Scientist: The target is a DUF6630 family protein from Dokdonella soli, possibly one domain of it: MPIEARLLAPLCSLLGCDDADLCEEVLLAAHDPATYFERFEDDLLQRGIEEPERVSFWLALVDGLQRRGALWSFDWKDQADNLAAAMQMLAQRRGAELDWQPLASRGDEYGATSSFADAIQQILQPAELVAVWLDTESDEYPACLVEARQVDKLRGLAQQLGQRIAVLDADS

The starting design is a 67-residue minibinder: NPLEEFREALEEFFEEAFEELKENGASDEEVEDFLDAVLDEAKSYSKEEKEVFYKVLAKFMFELFQQ

Backbone model:
């Protein structure tokens, strides 16, 4: 079933990436996956995607955002200092200079990602940003920072595309 | 320069088509039907033409949304 292409530009914009080349990459993944596979073969092989037929437009979006510094994928074992550094980079891209020391100072603690979600959102709150993640049905949390007032619109766009974006919280 | 002429023709086509959709108050469904049609037609383009097509289309999708 073809995706609703009209939604892709607003989706990229809300995810902090006003980049027509990103939108092109996602269109290729959806409508010409052979060309997408040829162009991004190394990244796809690293994910274990070895055939154009397994290319997903949603994974293409995740990879494209990550290549542009708008997204960081983390898992349940990431430590607090690495997570704080990643969040700092994402926030700086949004023009937000925030104090990540409350999270970074916990770097020698265990790395359970769910235990840091509340700290992340509290640090982001003064900038009116929220951490969300794009659900790829995997063990990873591909995370982006979005404007707090746009979270419901963003989640609605994802749903219309048959996908899920969730707020990063302790139940993730 | 056939690929450059193709690109220029596409840009003129999309500029006029999106302007007309806007002037006619096209619904979300009508916009999606237009996009589906041009994406379907692009299946018959050469490899080089497809690369130009997706780049131009993405540009106009962003410019239209930003307006």
């Amino acid at each position: 079933m073809p995706i609703e292409a009209r939604l892709l530009a607003p989706l990229c914009s809300l995810l902090g990436c006003d980049d027509a080349d990103l939108c092109e990459e996602v269109l290729l993944a959806a409508h010409d996956p052979a060309t997408y596979f040829e162009r991004f073969e190394d990244d796809l092989l690293q994910r274990g995607i070895e055939e154009p037929e397994r290319v997903s437009f949603w994974l293409a979006l995740v990879d494209g955002l990550q290549r542009r510094g708008a997204l960081w994928s983390f898992d349940w074992k990431d430590q607090a200092d690495n997570l704080a550094a990643a969040m700092q980079m994402l926030a700086q891209r949004r023009g937000a200079e925030l104090d990540w020391q409350p999270l970074a100072s916990r770097g020698d603690e265990y790395g359970a990602t769910s235990s840091f979600a509340d700290a992340i959102q509290q640090i982001l709150q003064p900038a009116e940003l929220v951490a969300v993640w794009l659900d790829t049905e995997s063990d990873e949390y591909p995370a982006c920072l979005v404007e707090a007032r746009q979270v419901d619109k963003l989640r609605g766009l994802a749903q219309q595309l048959g996908q899920r974006i969730a707020v990063l919280d302790a139940d993730s | 320069n056939p690929l450059e002429e193709f690109r220029e023709a596409l840009e003129e086509f999309f500029e006029e088509a999106f302007e007309e959709l806007k002037e006619n108050g096209a619904s979300d469904e009508e916009v999606e039907d237009f996009l589906d049609a041009v994406l379907d037609e692009a299946k018959s383009y050469s490899k080089e033409e497809k690369e130009v097509f997706y780049k131009v289309l993405a540009k106009f999708m962003f410019e239209l949304f930003q307006q």

How does it sit?

Colleague: All structures and effects here are computed predictions, not measurements. On binder helix 2, D28, E32 and L35 gather around target R6, while L39 meets target H31. On helix 3, Y54, L57 and M61 cover target L27, A58 and F62 lie against target A20 and C23, and F65 rests on target A9 and P10. Binder K47 and K55 pair with target E38 and E24, respectively.

Scientist: What does D28P/F65D do?

Colleague: It is predicted to improve binding and becomes the template for further swaps. P28 trades a salt bridge to target R6 for a backbone hydrogen bond, while D65 keeps the contacts with target A9 and P10. This variant cannot separate their contributions.

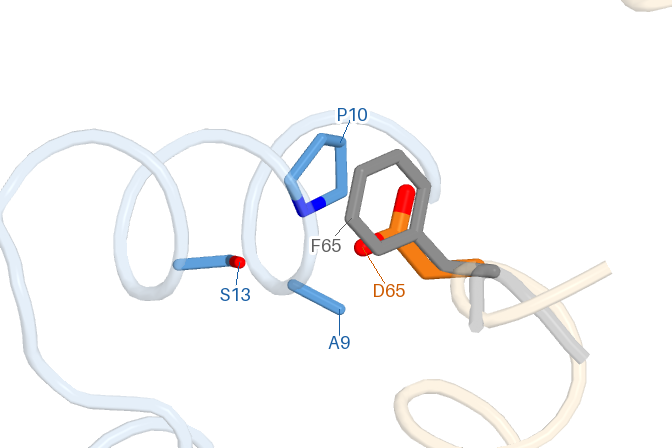
F65D beside target A9, P10 and S13, with the old side chain gray, the new one orange and target residues blue. Throughout, dashed lines are the polar contacts of just the one model drawn; the text counts only contacts that most of the models share.

Scientist: And E32Y/L39F?

Colleague: Predicted affinity is far lower. In the template, E32 hydrogen-bonds to the backbone of target A5 and R6, and L39 touches target H31. The variant cannot be placed reliably, so crowding by the rings is only a guess.

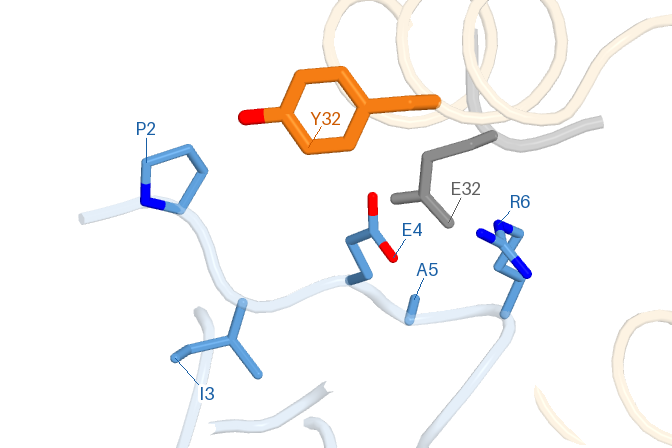
E32Y near target E4, A5 and R6.

Scientist: What about P28F/E32W?

Colleague: That is predicted to be severely damaging. Both positions normally lie against target R6, where two aromatics may be too bulky, but the binding arrangement becomes uncertain.

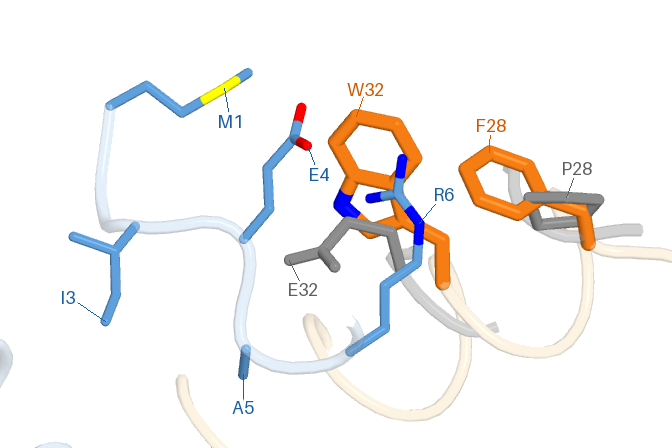
P28F/E32W near target E4, A5 and R6.

Scientist: How does F62M fare?

Colleague: It is expected to enhance affinity and joins the template. Methionine keeps target A9, D18 and A20, leaves D19 and reaches C23. A flexible nonpolar chain may fit here better than a rigid ring.

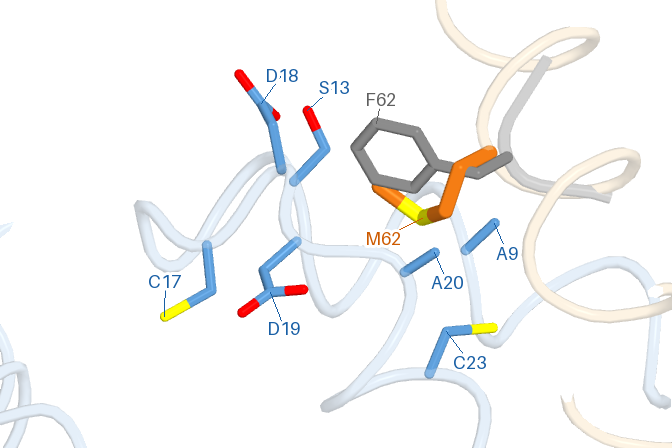
F62M among target A9, D18, D19, A20 and C23.

Scientist: What happens on reverting with P28D?

Colleague: Predicted affinity is about the same, so proline stays. Aspartate restores the salt bridge to target R6 without evident benefit. This suggests F65D supplied the earlier gain, though its unchanged contacts don't explain how.

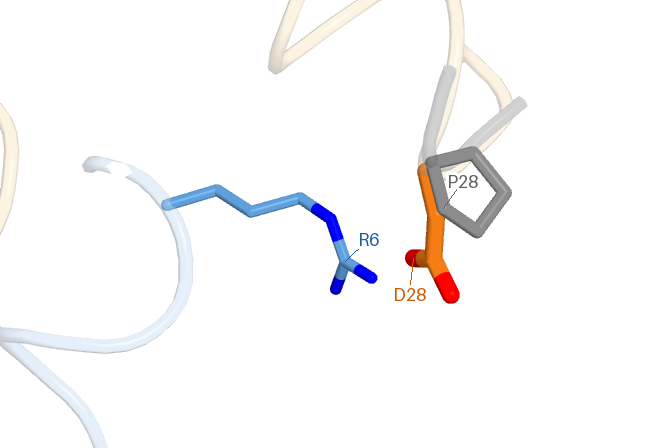
P28D beside target R6.

Scientist: And Q66E?

Colleague: It is predicted to be tolerated, without a gain to carry forward. Q66 only grazes target D18 and glutamate makes no lasting contact, so little seems at stake.

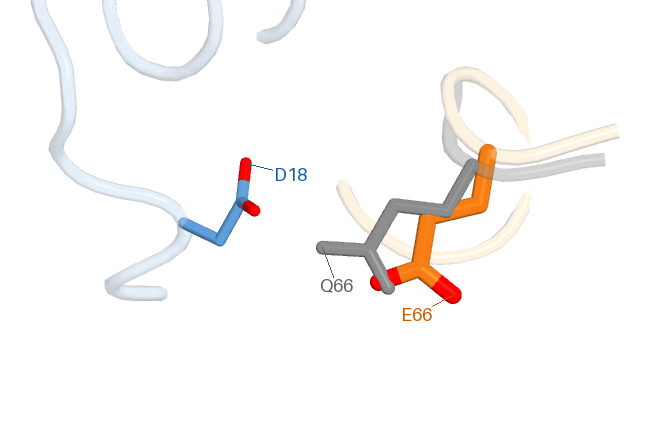
Q66E near target D18.

Scientist: What does A58M do?

Colleague: It is predicted to impair binding severely. Alanine sits against target C23 and E24, and with methionine no dependable placement emerges. There is probably little room between the helices here.

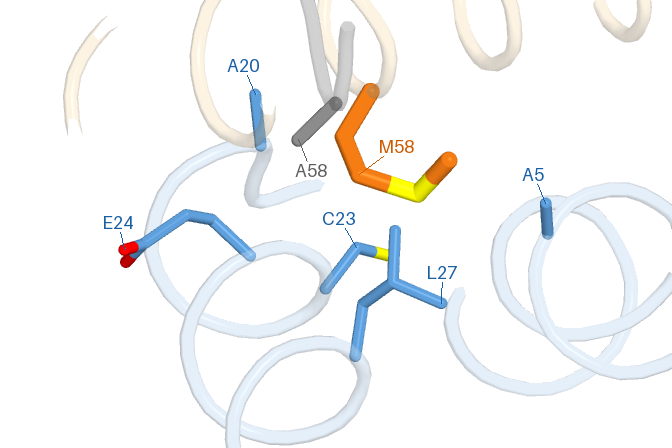
A58M near target A20, C23, E24 and L27.

Scientist: And A58N/D65V?

Colleague: Predicted affinity is much lower. N58 adds a hydrogen bond to the backbone of target A20, and V65 still touches target A9 and P10. Enlarging position 58 may cost more than the bond returns, but valine could also be responsible.

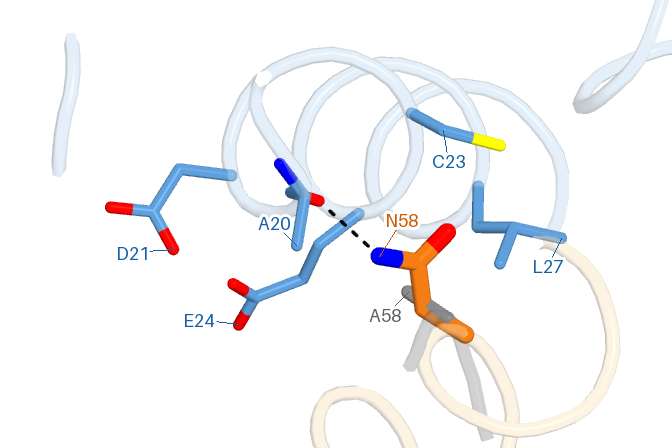
A58N near target A20, C23 and E24.

Scientist: What about L57Y?

Colleague: It is expected to reduce affinity sharply. Tyrosine keeps target L27 and adds H31, but binder P28 leaves target R6, and binder E32 loses its bond to target A5. The larger ring may push helix 2 out of position.

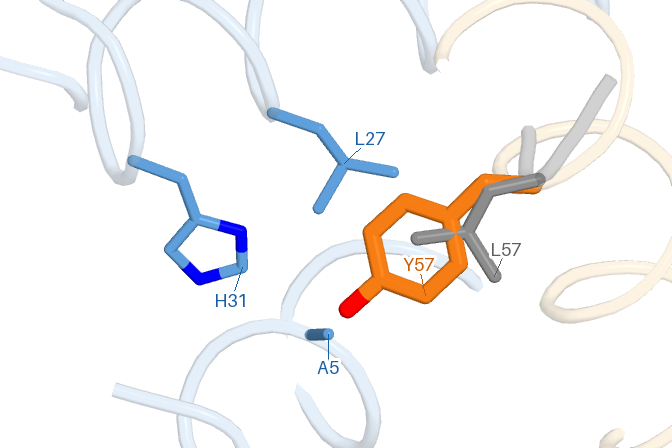
L57Y beside target A5, L27 and H31.

Scientist: How does L39M/M62R compare?

Colleague: The pair is predicted to be very damaging. M39 still meets target H31. R62 gains a salt bridge and hydrogen bond to target D18 but gives up A9 and C23, while binder L57 loses target L27. The polar gains apparently cannot replace that nonpolar packing.

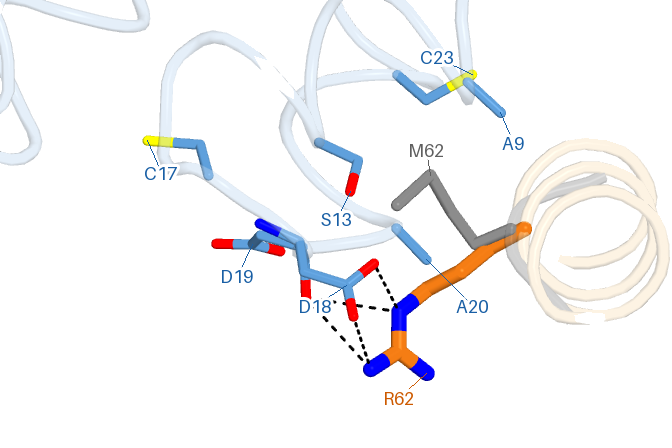
M62R among target A9, D18, A20 and C23.

Scientist: And E32Q/K50R?

Colleague: Predicted binding is essentially unchanged, and the template stands. Q32 keeps both backbone hydrogen bonds while removing a negative charge near target E4. R50 turns a marginal contact with target D32 into a salt bridge. Binder E51 also approaches the like-charged target E38, possibly offsetting any benefit.

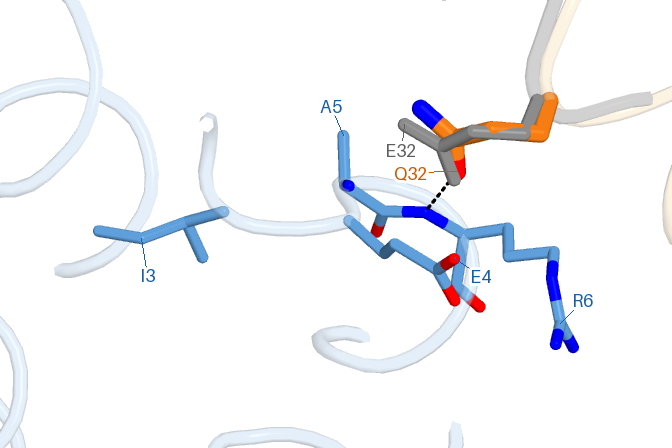
E32Q beside target E4, A5 and R6.

Scientist: What does P28E give?

Colleague: It is predicted to be neutral and is not adopted. Like aspartate, glutamate adds a salt bridge to target R6, yet does no better than proline's simple contact.

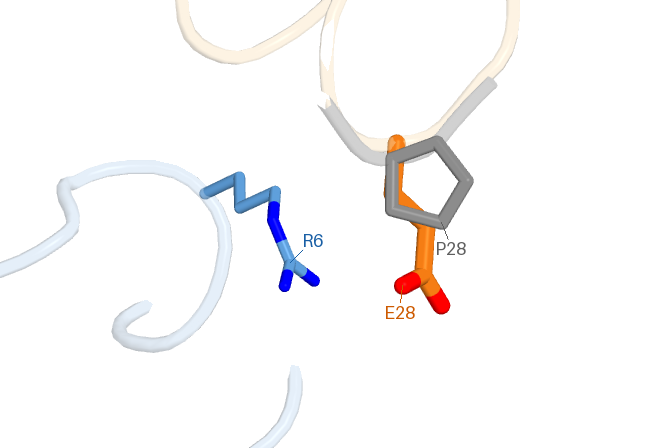
P28E beside target R6.

Scientist: And K59L/M61K?

Colleague: Expected affinity falls steeply, with no trustworthy bound structure. K59 only brushes target A20, whereas M61 lies against target A9 and L27. A charge on that nonpolar patch is the likelier problem, though neither swap is isolated.

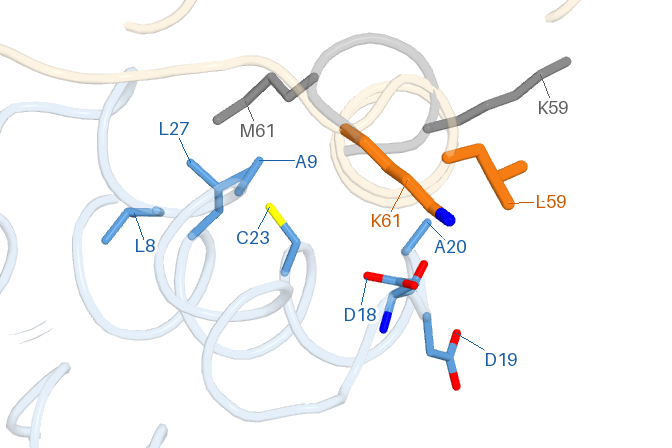
K59L/M61K laid onto the earlier design's pose, near target A9, A20 and L27.

Scientist: What about L39E/D65V?

Colleague: It is predicted to impair binding greatly. E39 hardly reaches target H31, where leucine packed, and binder E32 loses both bonds to the target backbone. V65 keeps target A9 and P10, but again has a partner swap, so its own effect is unclear.

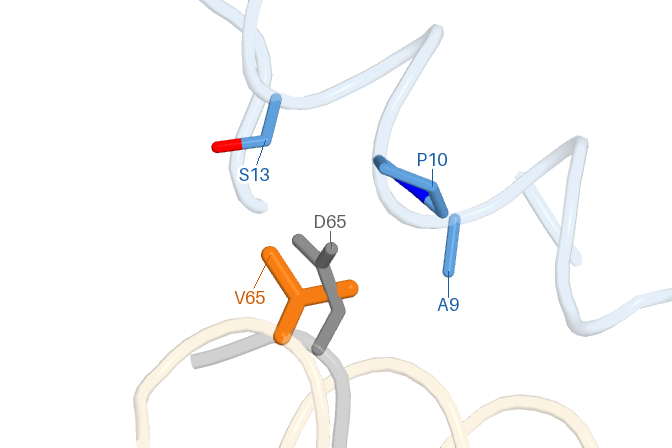
D65V beside target A9, P10 and S13.

Scientist: How does E32M/E51R fare?

Colleague: Predicted affinity is far lower. Methionine touches target E4 but cannot make glutamate's hydrogen bonds, and binder P28 loses target R6. Position 51 stays at the fringe of target E24, so the visible losses are on helix 2.

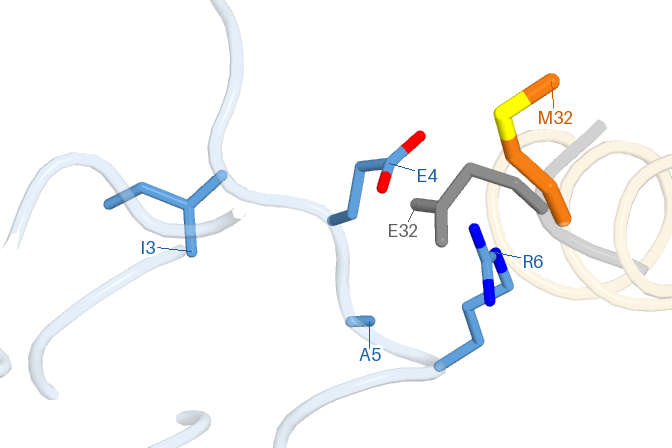
E32M beside target E4, A5 and R6.

Scientist: And E32Y/M62K?

Colleague: This variant is predicted to be highly damaging, and its placement is uncertain. It replaces the side chain that bonds to target A5 and R6 and puts a charge where methionine meets target A9 and C23. Either could matter.

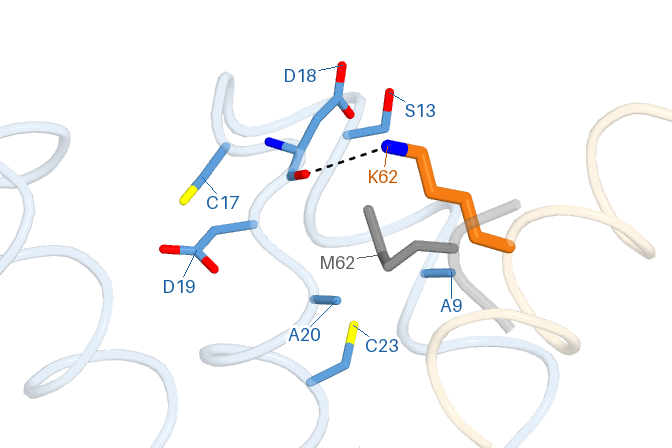
M62K near target A9, D18, A20 and C23.

Scientist: What does V31T/E32R do?

Colleague: It is predicted to be tolerated, about level with the template, which stays. R32 touches target E4 but lacks the backbone hydrogen bonds, so they are not indispensable. T31 packs against target R6, which valine only skimmed. That contact, or a positive charge near target E4, may compensate.

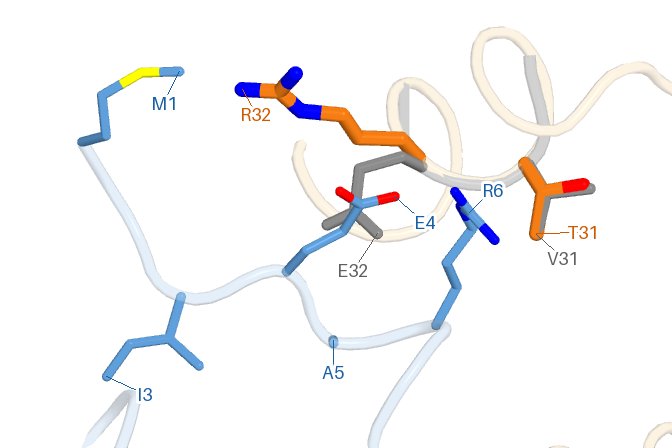
V31T/E32R near target E4, A5 and R6.

Scientist: And L35N/M61Y?

Colleague: It is expected to reduce affinity greatly. N35 largely loses leucine's packing on target A5 and R6, and Y61 moves onto those residues from target A9 and L27. Binder E32 loses its bonds to the target backbone. New salt bridges, from binder K50 to target D32 and binder D65 to target K153, apparently cannot offset the disturbed core.

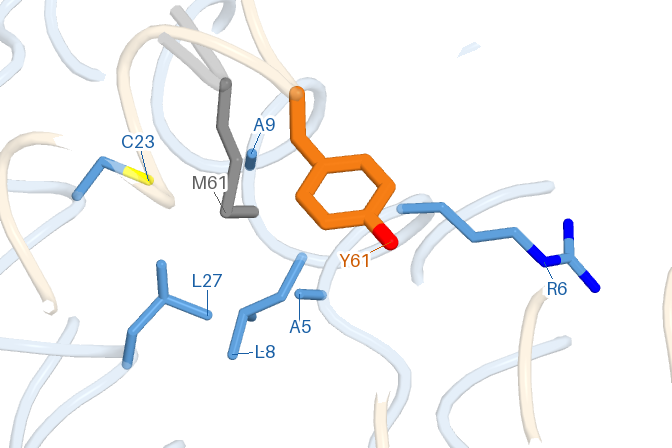
M61Y among target A5, R6, A9 and L27.

Scientist: Which design is best overall?

Colleague: D28P/F62M/F65D, with a confidently modelled interface and much higher predicted affinity than the start: NPLEEFREALEEFFEEAFEELKENGASPEEVEDFLDAVLDEAKSYSKEEKEVFYKVLAKFMMELDQQ

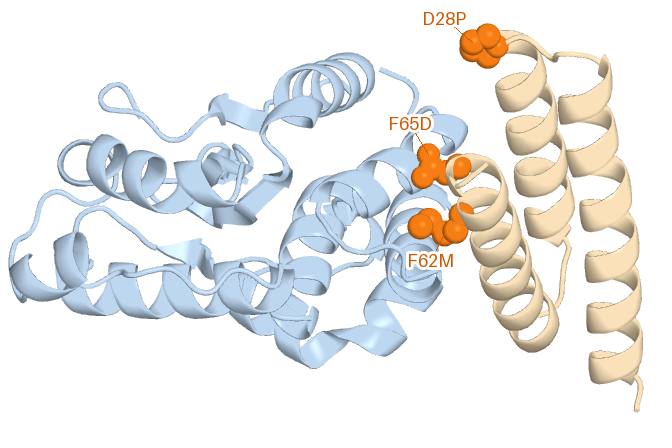
The final complex, with the target pale blue, the binder pale orange and the D28P/F62M/F65D side chains as orange spheres.

Scientist: So what does this target want from a binder?

Colleague: The predictions favor a closely fitted, mostly nonpolar face. Binder L35, L39, Y54, L57 and M61 cover target A5, A9, L27 and H31, with K47 and K55 pairing with nearby target acids, although Y54 and those lysines are never varied. Single swaps support small alanine at 58, leucine over tyrosine at 57 and methionine over phenylalanine at 62. Aspartate is favored at 65 on less direct evidence.

At binder position 32, glutamate or glutamine can bond to the backbone of target A5 and R6, and arginine is tolerated alongside T31. Position 28 accepts proline or either acid.

The predictions argue against added bulk at 57 and 58. From paired swaps only, they also disfavor aromatics or methionine at 32, polar residues at 35 and 39, and positive charges at 61 and 62. Extra salt bridges bring no clear predicted gain, so preserving the packing comes first.